User: The target is the flagellar protein FliJ from Jonesia. Where on it does this 90-residue minibinder sit?

Target sequence: MAKRFPLMPLLRMRETAEQKAAQELARARERAARERAREVRATQSLGDHEFDQLLTETQWRSALASRASLQGLLAESKAARELAEHEADVTHAHWAVAKQQVAGVEKLRDRHEEREAVEEAKAEQNVLDELGAQAHMRRNLTRSPEVPDGD

Starting binder sequence: MSRARIRRIIRAFRRFRRLLRRLSRLIRSPDRERNRDRIEELIEELSERAAEINEELEDSGDPDLERRFQRLPDDFLDVVIEYQRLEDAA

Backbone model:
Amino acid sequence: MAKRFPLMPLLRMRETAEQKAAQELARARERAARERAREVRATQSLGDHEFDQLLTETQWRSALASRASLQGLLAESKAARELAEHEADVTHAHWAVAKQQVAGVEKLRDRHEEREAVEEAKAEQNVLDELGAQAHMRRNLTRSPEVPDGD
Amino acid sequence: MSRARIRRIIRAFRRFRRLLRRLSRLIRSPDRERNRDRIEELIEELSERAAEINEELEDSGDPDLERRFQRLPDDFLDVVIEYQRLEDAA
């Protein structure tokens, strides 16, 4: 019977940490996607803002104020998108470390399983050798004493 | 975080280090093969204690204690890697 991998509790601990980091990464990527979509909308709103050549001075002054507001909103959305993408990059790095830590213990598990397979194969060969010896002994025990016919 | 909880975690760190030093001594002893069952019991015990300490630290949220703990599992794995290398050579 193969021995149990003694680092299983540590492996489970690191697997849970990797799963948690993966969830944090997924959430950070969702936030970055939302901020990217918000920036696209802000860009479109500014691009759709056009001046009519026939505007009165009051209308023209109001249109300039609206454009300045839209430019401010675009600048804010760019900063938010950049921050969210940076946070996703940081979270991805944390996940990568957690994944490497799982892989490190998994390599020890793989070597443990390889060693146990070798020991099991040795034990099976010893059983097969024992059965061969028992079969040989049974043949000898079932033979009647032989009377030599010729010298 | 309560003082009692902090003291419990620090005691757990000290016990972990004590057991790790014992494991290191057993692995390097001329009697390593004779003590193989004890060595593997210690490895499993240290693995369980690392998981328990990690749960306590997650509940505590104390970044200084978490930083101190990060090093302990790596030190433990270094010792296990050395043990496995010695077993492969045998």

Model: The site combines a loop and helix near the target's N-terminus, from Lys3 to Arg14, with a helical stretch from Gln101 to Arg115. It offers nonpolar leucines and prolines alongside several positive charges, and the binder meets it with helices 2 and 3. All structures and binding outcomes here are computed predictions, not laboratory measurements.

User: Call the best design so far the incumbent. Does glutamate in place of Ser47 give the target a stronger partner?

Model: No, a far weaker one is predicted. Binder Ser47, on helix 2, nestles against target Leu7 and Pro9 and hydrogen-bonds to the backbone of Leu10. The variant has no reliable bound pose, probably because a longer, charged side chain fits poorly so near the target's main chain. Serine stays.

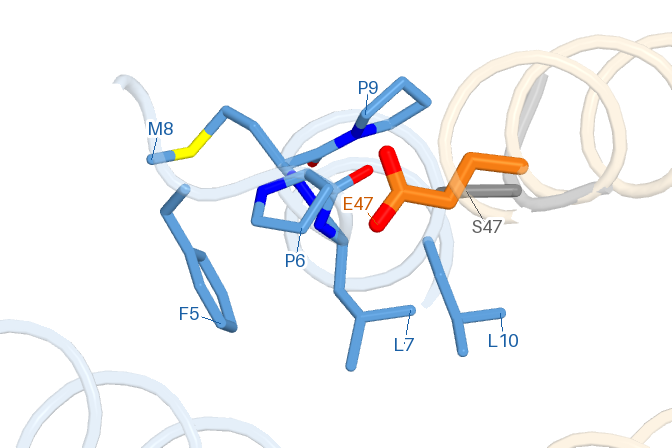
Glutamate (new, orange) in place of Ser47 (old, gray), overlaid on the earlier pose, with target Phe5 through Leu10 in blue. In every panel, a dashed line is a polar contact in that particular model; only those that persist from model to model count as bonds in the text.

User: Is the variant with alanine in place of Glu44, valine in place of Leu77 and aspartate in place of Arg85 worth pursuing?

Model: Yes, it is predicted to bind better, and it becomes the incumbent. On helix 2, Ala44 gives up a salt bridge to target Arg4 but still touches Pro6. On helix 3, Leu77 rests on target Leu10 and Val105, whereas valine only grazes that patch. Asp85 forms a salt bridge with target Arg111, where the old arginine has no lasting contact. Binder Val80 also gains contact with target Leu108, and binder Gln84 gains hydrogen bonds to target Arg111. The charge reversal plausibly suits this positive surface, but no one mutation can take the credit.

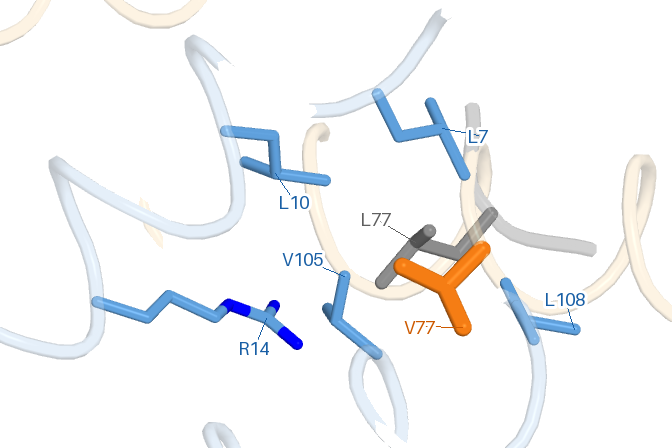
Valine in place of Leu77, with target Leu7, Leu10, Arg14, Val105 and Leu108.

User: Do alanine in place of Asn54, serine in place of Val77 and valine in place of Ile81 bring about stronger binding?

Model: No, predicted binding weakens sharply, so the incumbent stands. Binder Asn54 lies against target Met13, while binder Val77 and Ile81 both brush target Leu108. The variant cannot be placed with confidence. Removing nonpolar surface from helix 3 may be responsible, though the three effects cannot be separated.

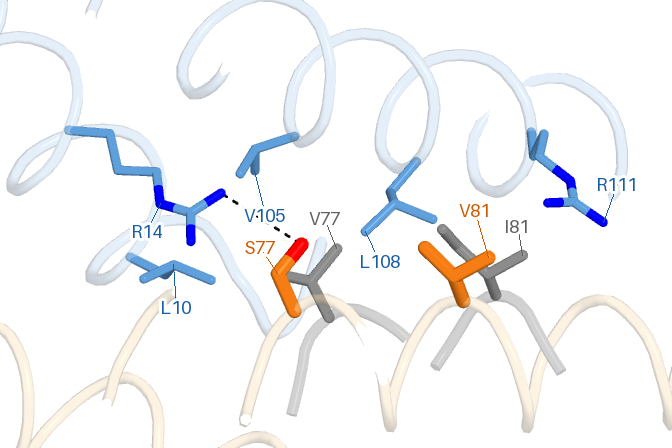
Serine in place of Val77 and valine in place of Ile81, with target Leu10, Val105, Leu108 and Arg111.

User: Does the variant with arginine in place of Glu48 bind more tightly than the incumbent?

Model: No, about as tightly in the prediction, and it is not kept. Either side chain leans from helix 2 onto target Pro9, which suggests that this contact uses the side chain's carbons more than its charge.

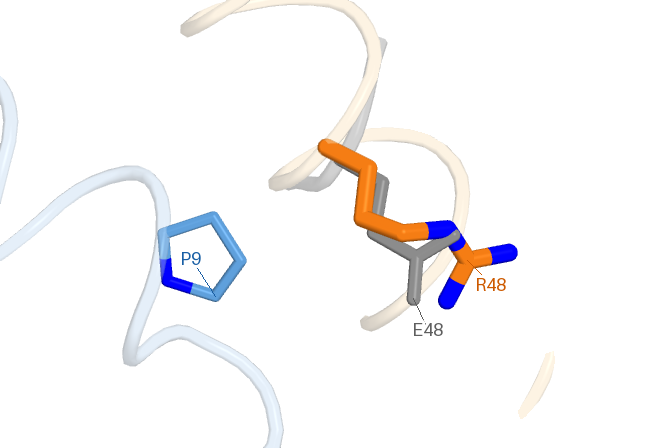
Arginine in place of Glu48, beside target Pro9.

User: Do valine in place of Ile43, asparagine in place of Ser47 and tyrosine in place of Glu58 make a stronger partner?

Model: No, a much weaker one is expected, and all three are dropped. In the incumbent's helix 2, Ile43 covers target Pro6 and Leu7, Ser47 bonds to the target backbone, and Glu58 just reaches target Lys20. No dependable pose emerges for the variant. Crowding at position 47 would fit the glutamate result, but the other mutations may contribute.

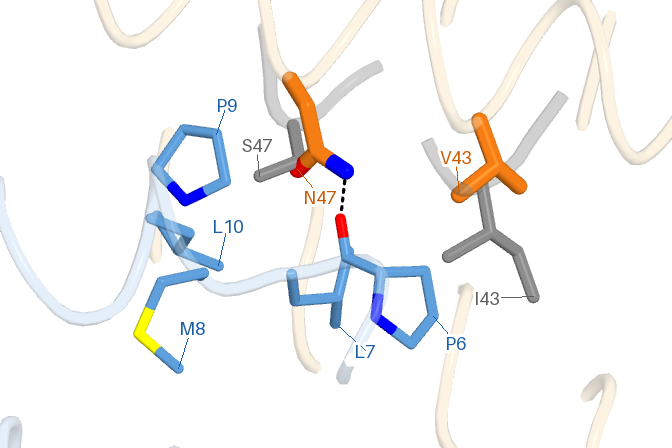
Asparagine in place of Ser47 and valine in place of Ile43, with target Pro6 through Leu10.

User: Is phenylalanine in place of Ser47 worth pursuing for binding?

Model: No, it is predicted to bind far worse, so serine remains. The ring cannot supply serine's hydrogen bond to the backbone of target Leu10, and the variant finds no convincing pose. Since a charged and a nonpolar replacement each fail alone, the space beside target Leu7 and Pro9 probably calls for small size, the hydroxyl, or both.

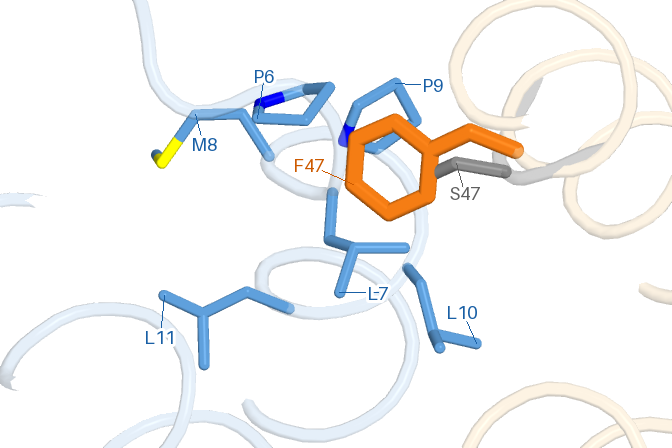
Phenylalanine in place of Ser47, overlaid on the earlier pose, with target Pro6 through Leu11.

User: Does tyrosine in place of Glu40 bring about stronger binding?

Model: Yes, stronger binding is predicted, making this the new incumbent. Binder Glu40, on helix 2, forms a salt bridge with target Lys3. Tyrosine instead lies across target Lys3, Arg4 and Pro6 and hydrogen-bonds to the backbone of Arg4. A broad ring with a polar tip seems to hold this loop better than a charge pair does.

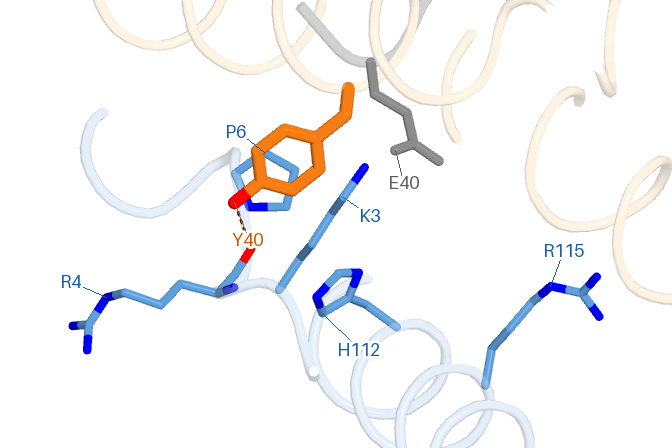
Tyrosine in place of Glu40, with target Lys3, Arg4, Pro6, His112 and Arg115.

User: With lysine in place of Asp74, phenylalanine in place of Ile81 and tyrosine in place of Asp88, does the binder hold on more tightly?

Model: No, far less tightly in the prediction, and the variant is set aside. Binder Asp74 and Asp88 pair with target Arg14 and Arg111 respectively, while Ile81, between them on helix 3, makes only glancing contact. The variant has no trustworthy pose. Losing both acids and putting lysine near an arginine is a likely cause, although the phenylalanine could also matter.

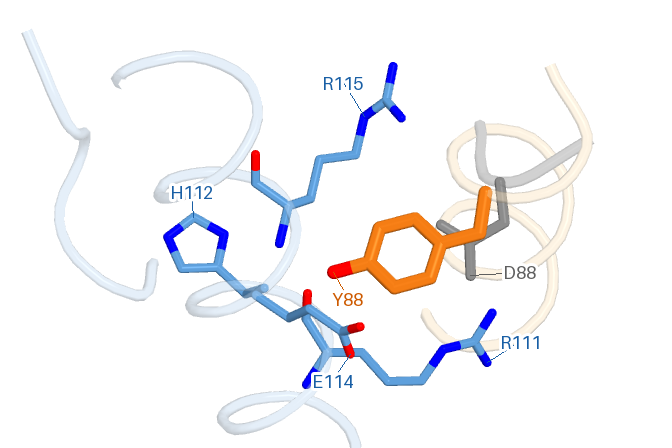
Tyrosine in place of Asp88, overlaid on the earlier pose, with target Arg111, His112, Glu114 and Arg115.

User: Do phenylalanine in place of Arg36, aspartate in place of Asn54 and aspartate in place of Gln70 give the target a stronger partner?

Model: No, a roughly equivalent one is predicted, so none carries forward. Phe36, on helix 2, removes a positive charge near target Arg115 and settles against Lys3. Binder position 54 still meets target Met13, and position 70 has no steady contact either way. The contacts do not explain why easing the apparent repulsion yields no net gain.

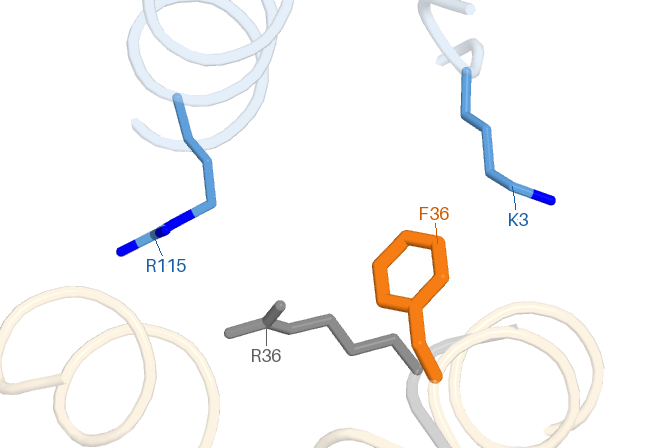
Phenylalanine in place of Arg36, with target Lys3 and Arg115.

User: Is the variant with aspartate in place of Arg3, proline in place of Glu33 and methionine in place of Ile43 worth pursuing?

Model: Not for binding, which is computed to be about unchanged, so the incumbent stays. Binder positions 3 and 33 make no lasting contact before or after, and methionine covers target Pro6 and Leu7 as isoleucine does, apparently an adequate nonpolar substitute. Meanwhile, binder Arg36 shifts from target Arg115 toward Lys3 and pairs with Glu116, and binder Tyr40 loses its hold on target Arg4.

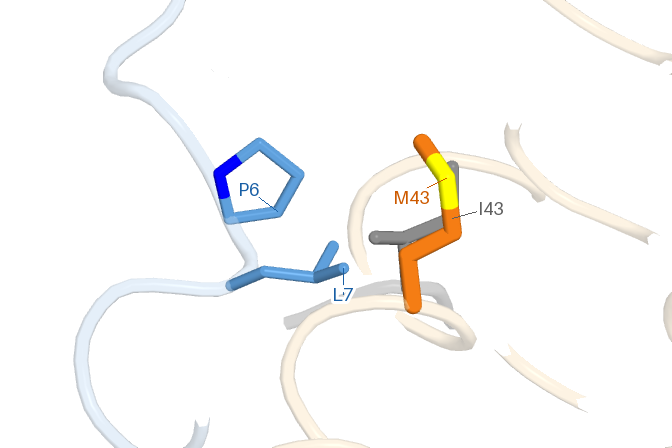
Methionine in place of Ile43, with target Pro6 and Leu7.

User: Does alanine in place of Glu87 strengthen binding?

Model: No, modelled binding roughly matches the incumbent's, and glutamate is retained. Binder Glu87, on helix 3, engages target Arg115 through packing, a salt bridge and a backbone hydrogen bond, whereas alanine scarcely reaches it. Those contacts appear dispensable, perhaps because water competes for a charge pair at the interface's edge.

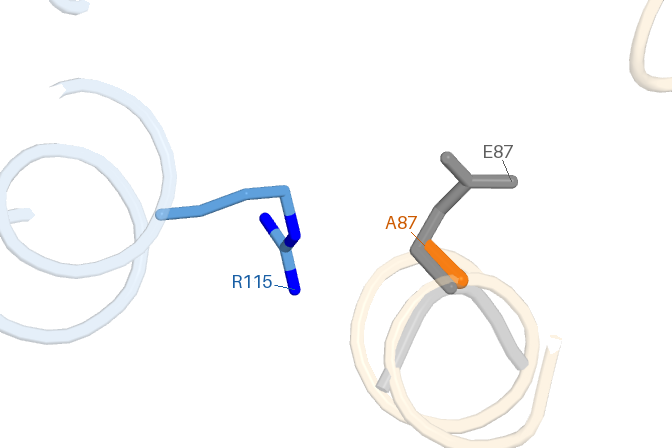
Alanine in place of Glu87, beside target Arg115.

User: Does the variant with leucine in place of Ala44, glycine in place of Asn54 and tyrosine in place of Ile81 bind more tightly?

Model: No, it is expected to bind about as tightly, and it is not adopted. Leu44 reaches target Pro9 as well as Pro6. Tyr81 goes beyond isoleucine's light touch, pressing on target Gly104, Lys107 and Leu108 and bonding to the Gly104 backbone. However, Gly54 nearly loses target Met13, and binder Gln84 loses its backbone hydrogen bond to target Arg111. Gains and losses may cancel.

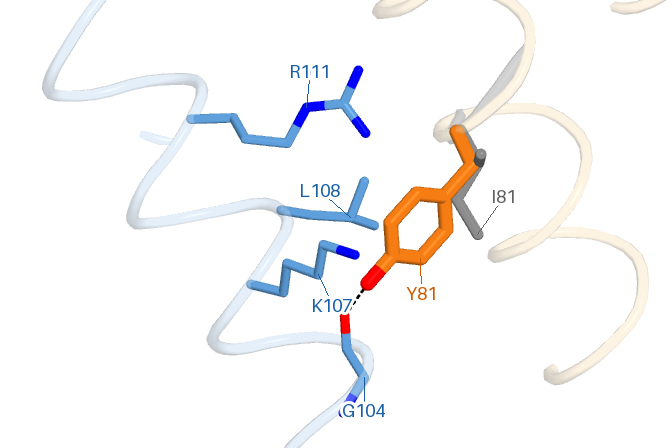
Tyrosine in place of Ile81, with target Gly104, Lys107, Leu108 and Arg111.

User: Does aspartate in place of Arg36 make a stronger partner?

Model: No, a comparable one is predicted, so arginine stays. The mutation removes the like charge near target Arg115, but aspartate finds no steady partner. That repulsion presumably costs little.

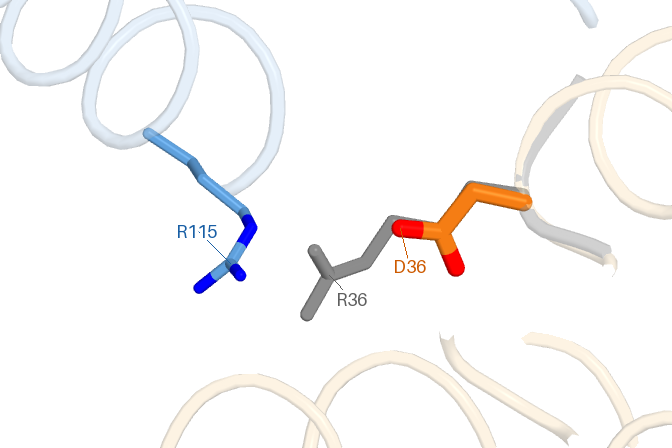
Aspartate in place of Arg36, with target Arg115.

User: Is valine in place of Ile27 worth pursuing?

Model: Not for binding, which is essentially unchanged in the prediction. Neither residue makes lasting contact with the target from helix 1, and isoleucine is kept.

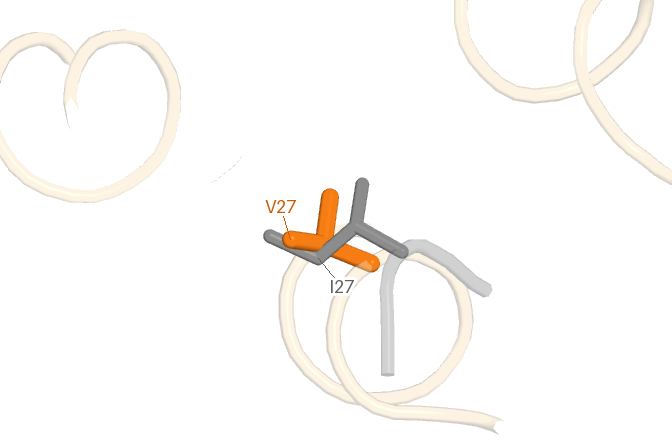
Valine in place of Ile27, with no target residue near enough to draw.

User: Do aspartate in place of Ser47, glutamate in place of Asp74 and glycine in place of Gln84 bring about stronger binding?

Model: No, predicted binding weakens greatly, and the incumbent holds. The binder adopts a different pose. Asp47 touches target Leu10 and pairs with Arg14, without serine's bonds to the Leu7 and Leu10 backbone. Glu74 loses the bridge to target Arg14 and merely skims Val97. Gly84 trades glutamine's packing and hydrogen bonds at target Leu108 and Arg111 for faint contact with Lys107 and Leu108. Losing several anchors together probably explains the shift.

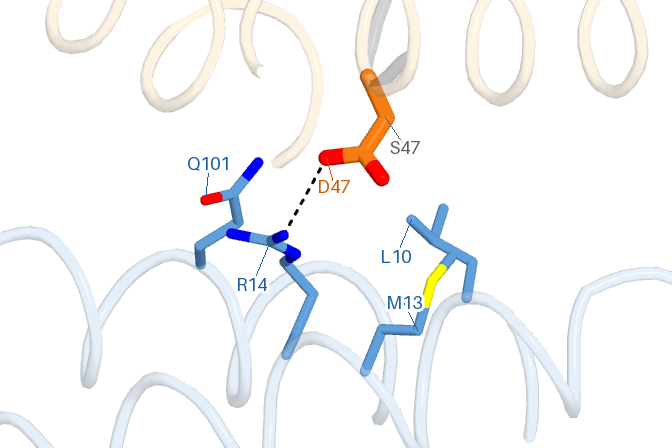
Aspartate in place of Ser47, with the old binder overlaid on the new pose beside target Leu10, Met13, Arg14 and Gln101.

User: With isoleucine in place of Asn54, phenylalanine in place of Ile81 and tyrosine in place of Glu87, is binding tighter?

Model: No, it is predicted to be far looser, and the variant is discarded. The original residues meet target Met13, the fringe of Leu108 and Arg111, and Arg115 respectively, but the variant gives no credible pose to compare. The cause is unclear, since each position tolerates some other replacement.

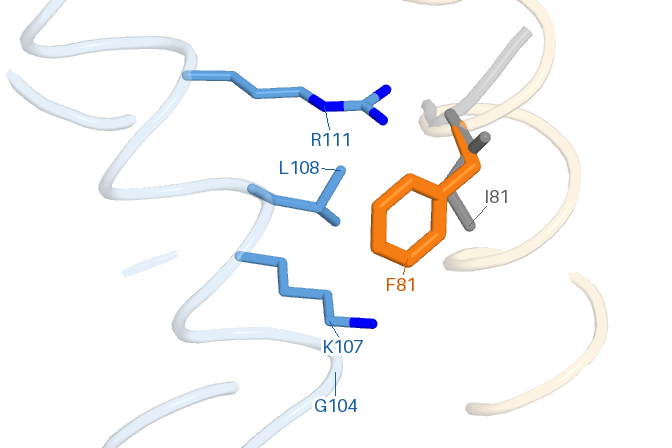
Phenylalanine in place of Ile81, with target Gly104, Lys107, Leu108 and Arg111.

User: Which design is best overall?

Model: It is the one with tyrosine in place of Glu40, alanine in place of Glu44, valine in place of Leu77 and aspartate in place of Arg85. It is predicted to bind far better than the start, with a confidently modelled interface.

Final binder sequence: MSRARIRRIIRAFRRFRRLLRRLSRLIRSPDRERNRDRIYELIAELSERAAEINEELEDSGDPDLERRFQRLPDDFVDVVIEYQDLEDAA

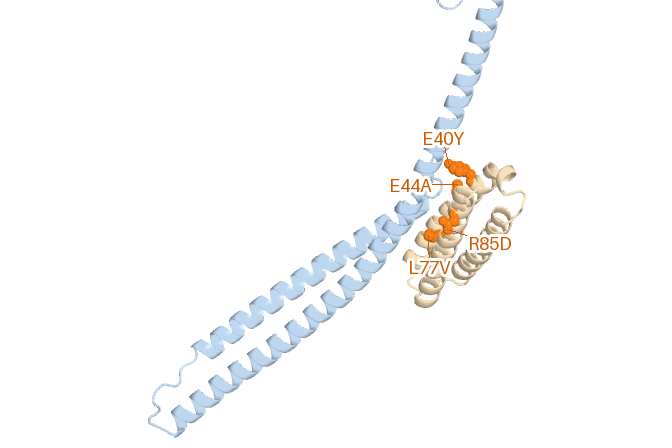
The final complex, with the target pale blue, the binder pale orange and side chains that differ from the start as orange spheres.

User: What does this target want from a binder?

Model: On helix 2, the predictions favor a small serine at 47 and a tyrosine at 40, both bonding to the target backbone. These have the clearest support from single mutations. Nonpolar binder residues at 43, 44, 76, 77 and 80 cover target Pro6, Leu7, Leu10 and Leu108. On helix 3, the favored design sets Asp74 against target Arg14, and Gln84, Asp85 and Asp88 against target Arg111, though that evidence comes from combined mutations.

The predictions argue against enlarging residue 47 and, less certainly, against removing those aspartates, serine at 77 or phenylalanine at 81. They show little preference among the residues tried singly at binder positions 27, 36, 48 and 87.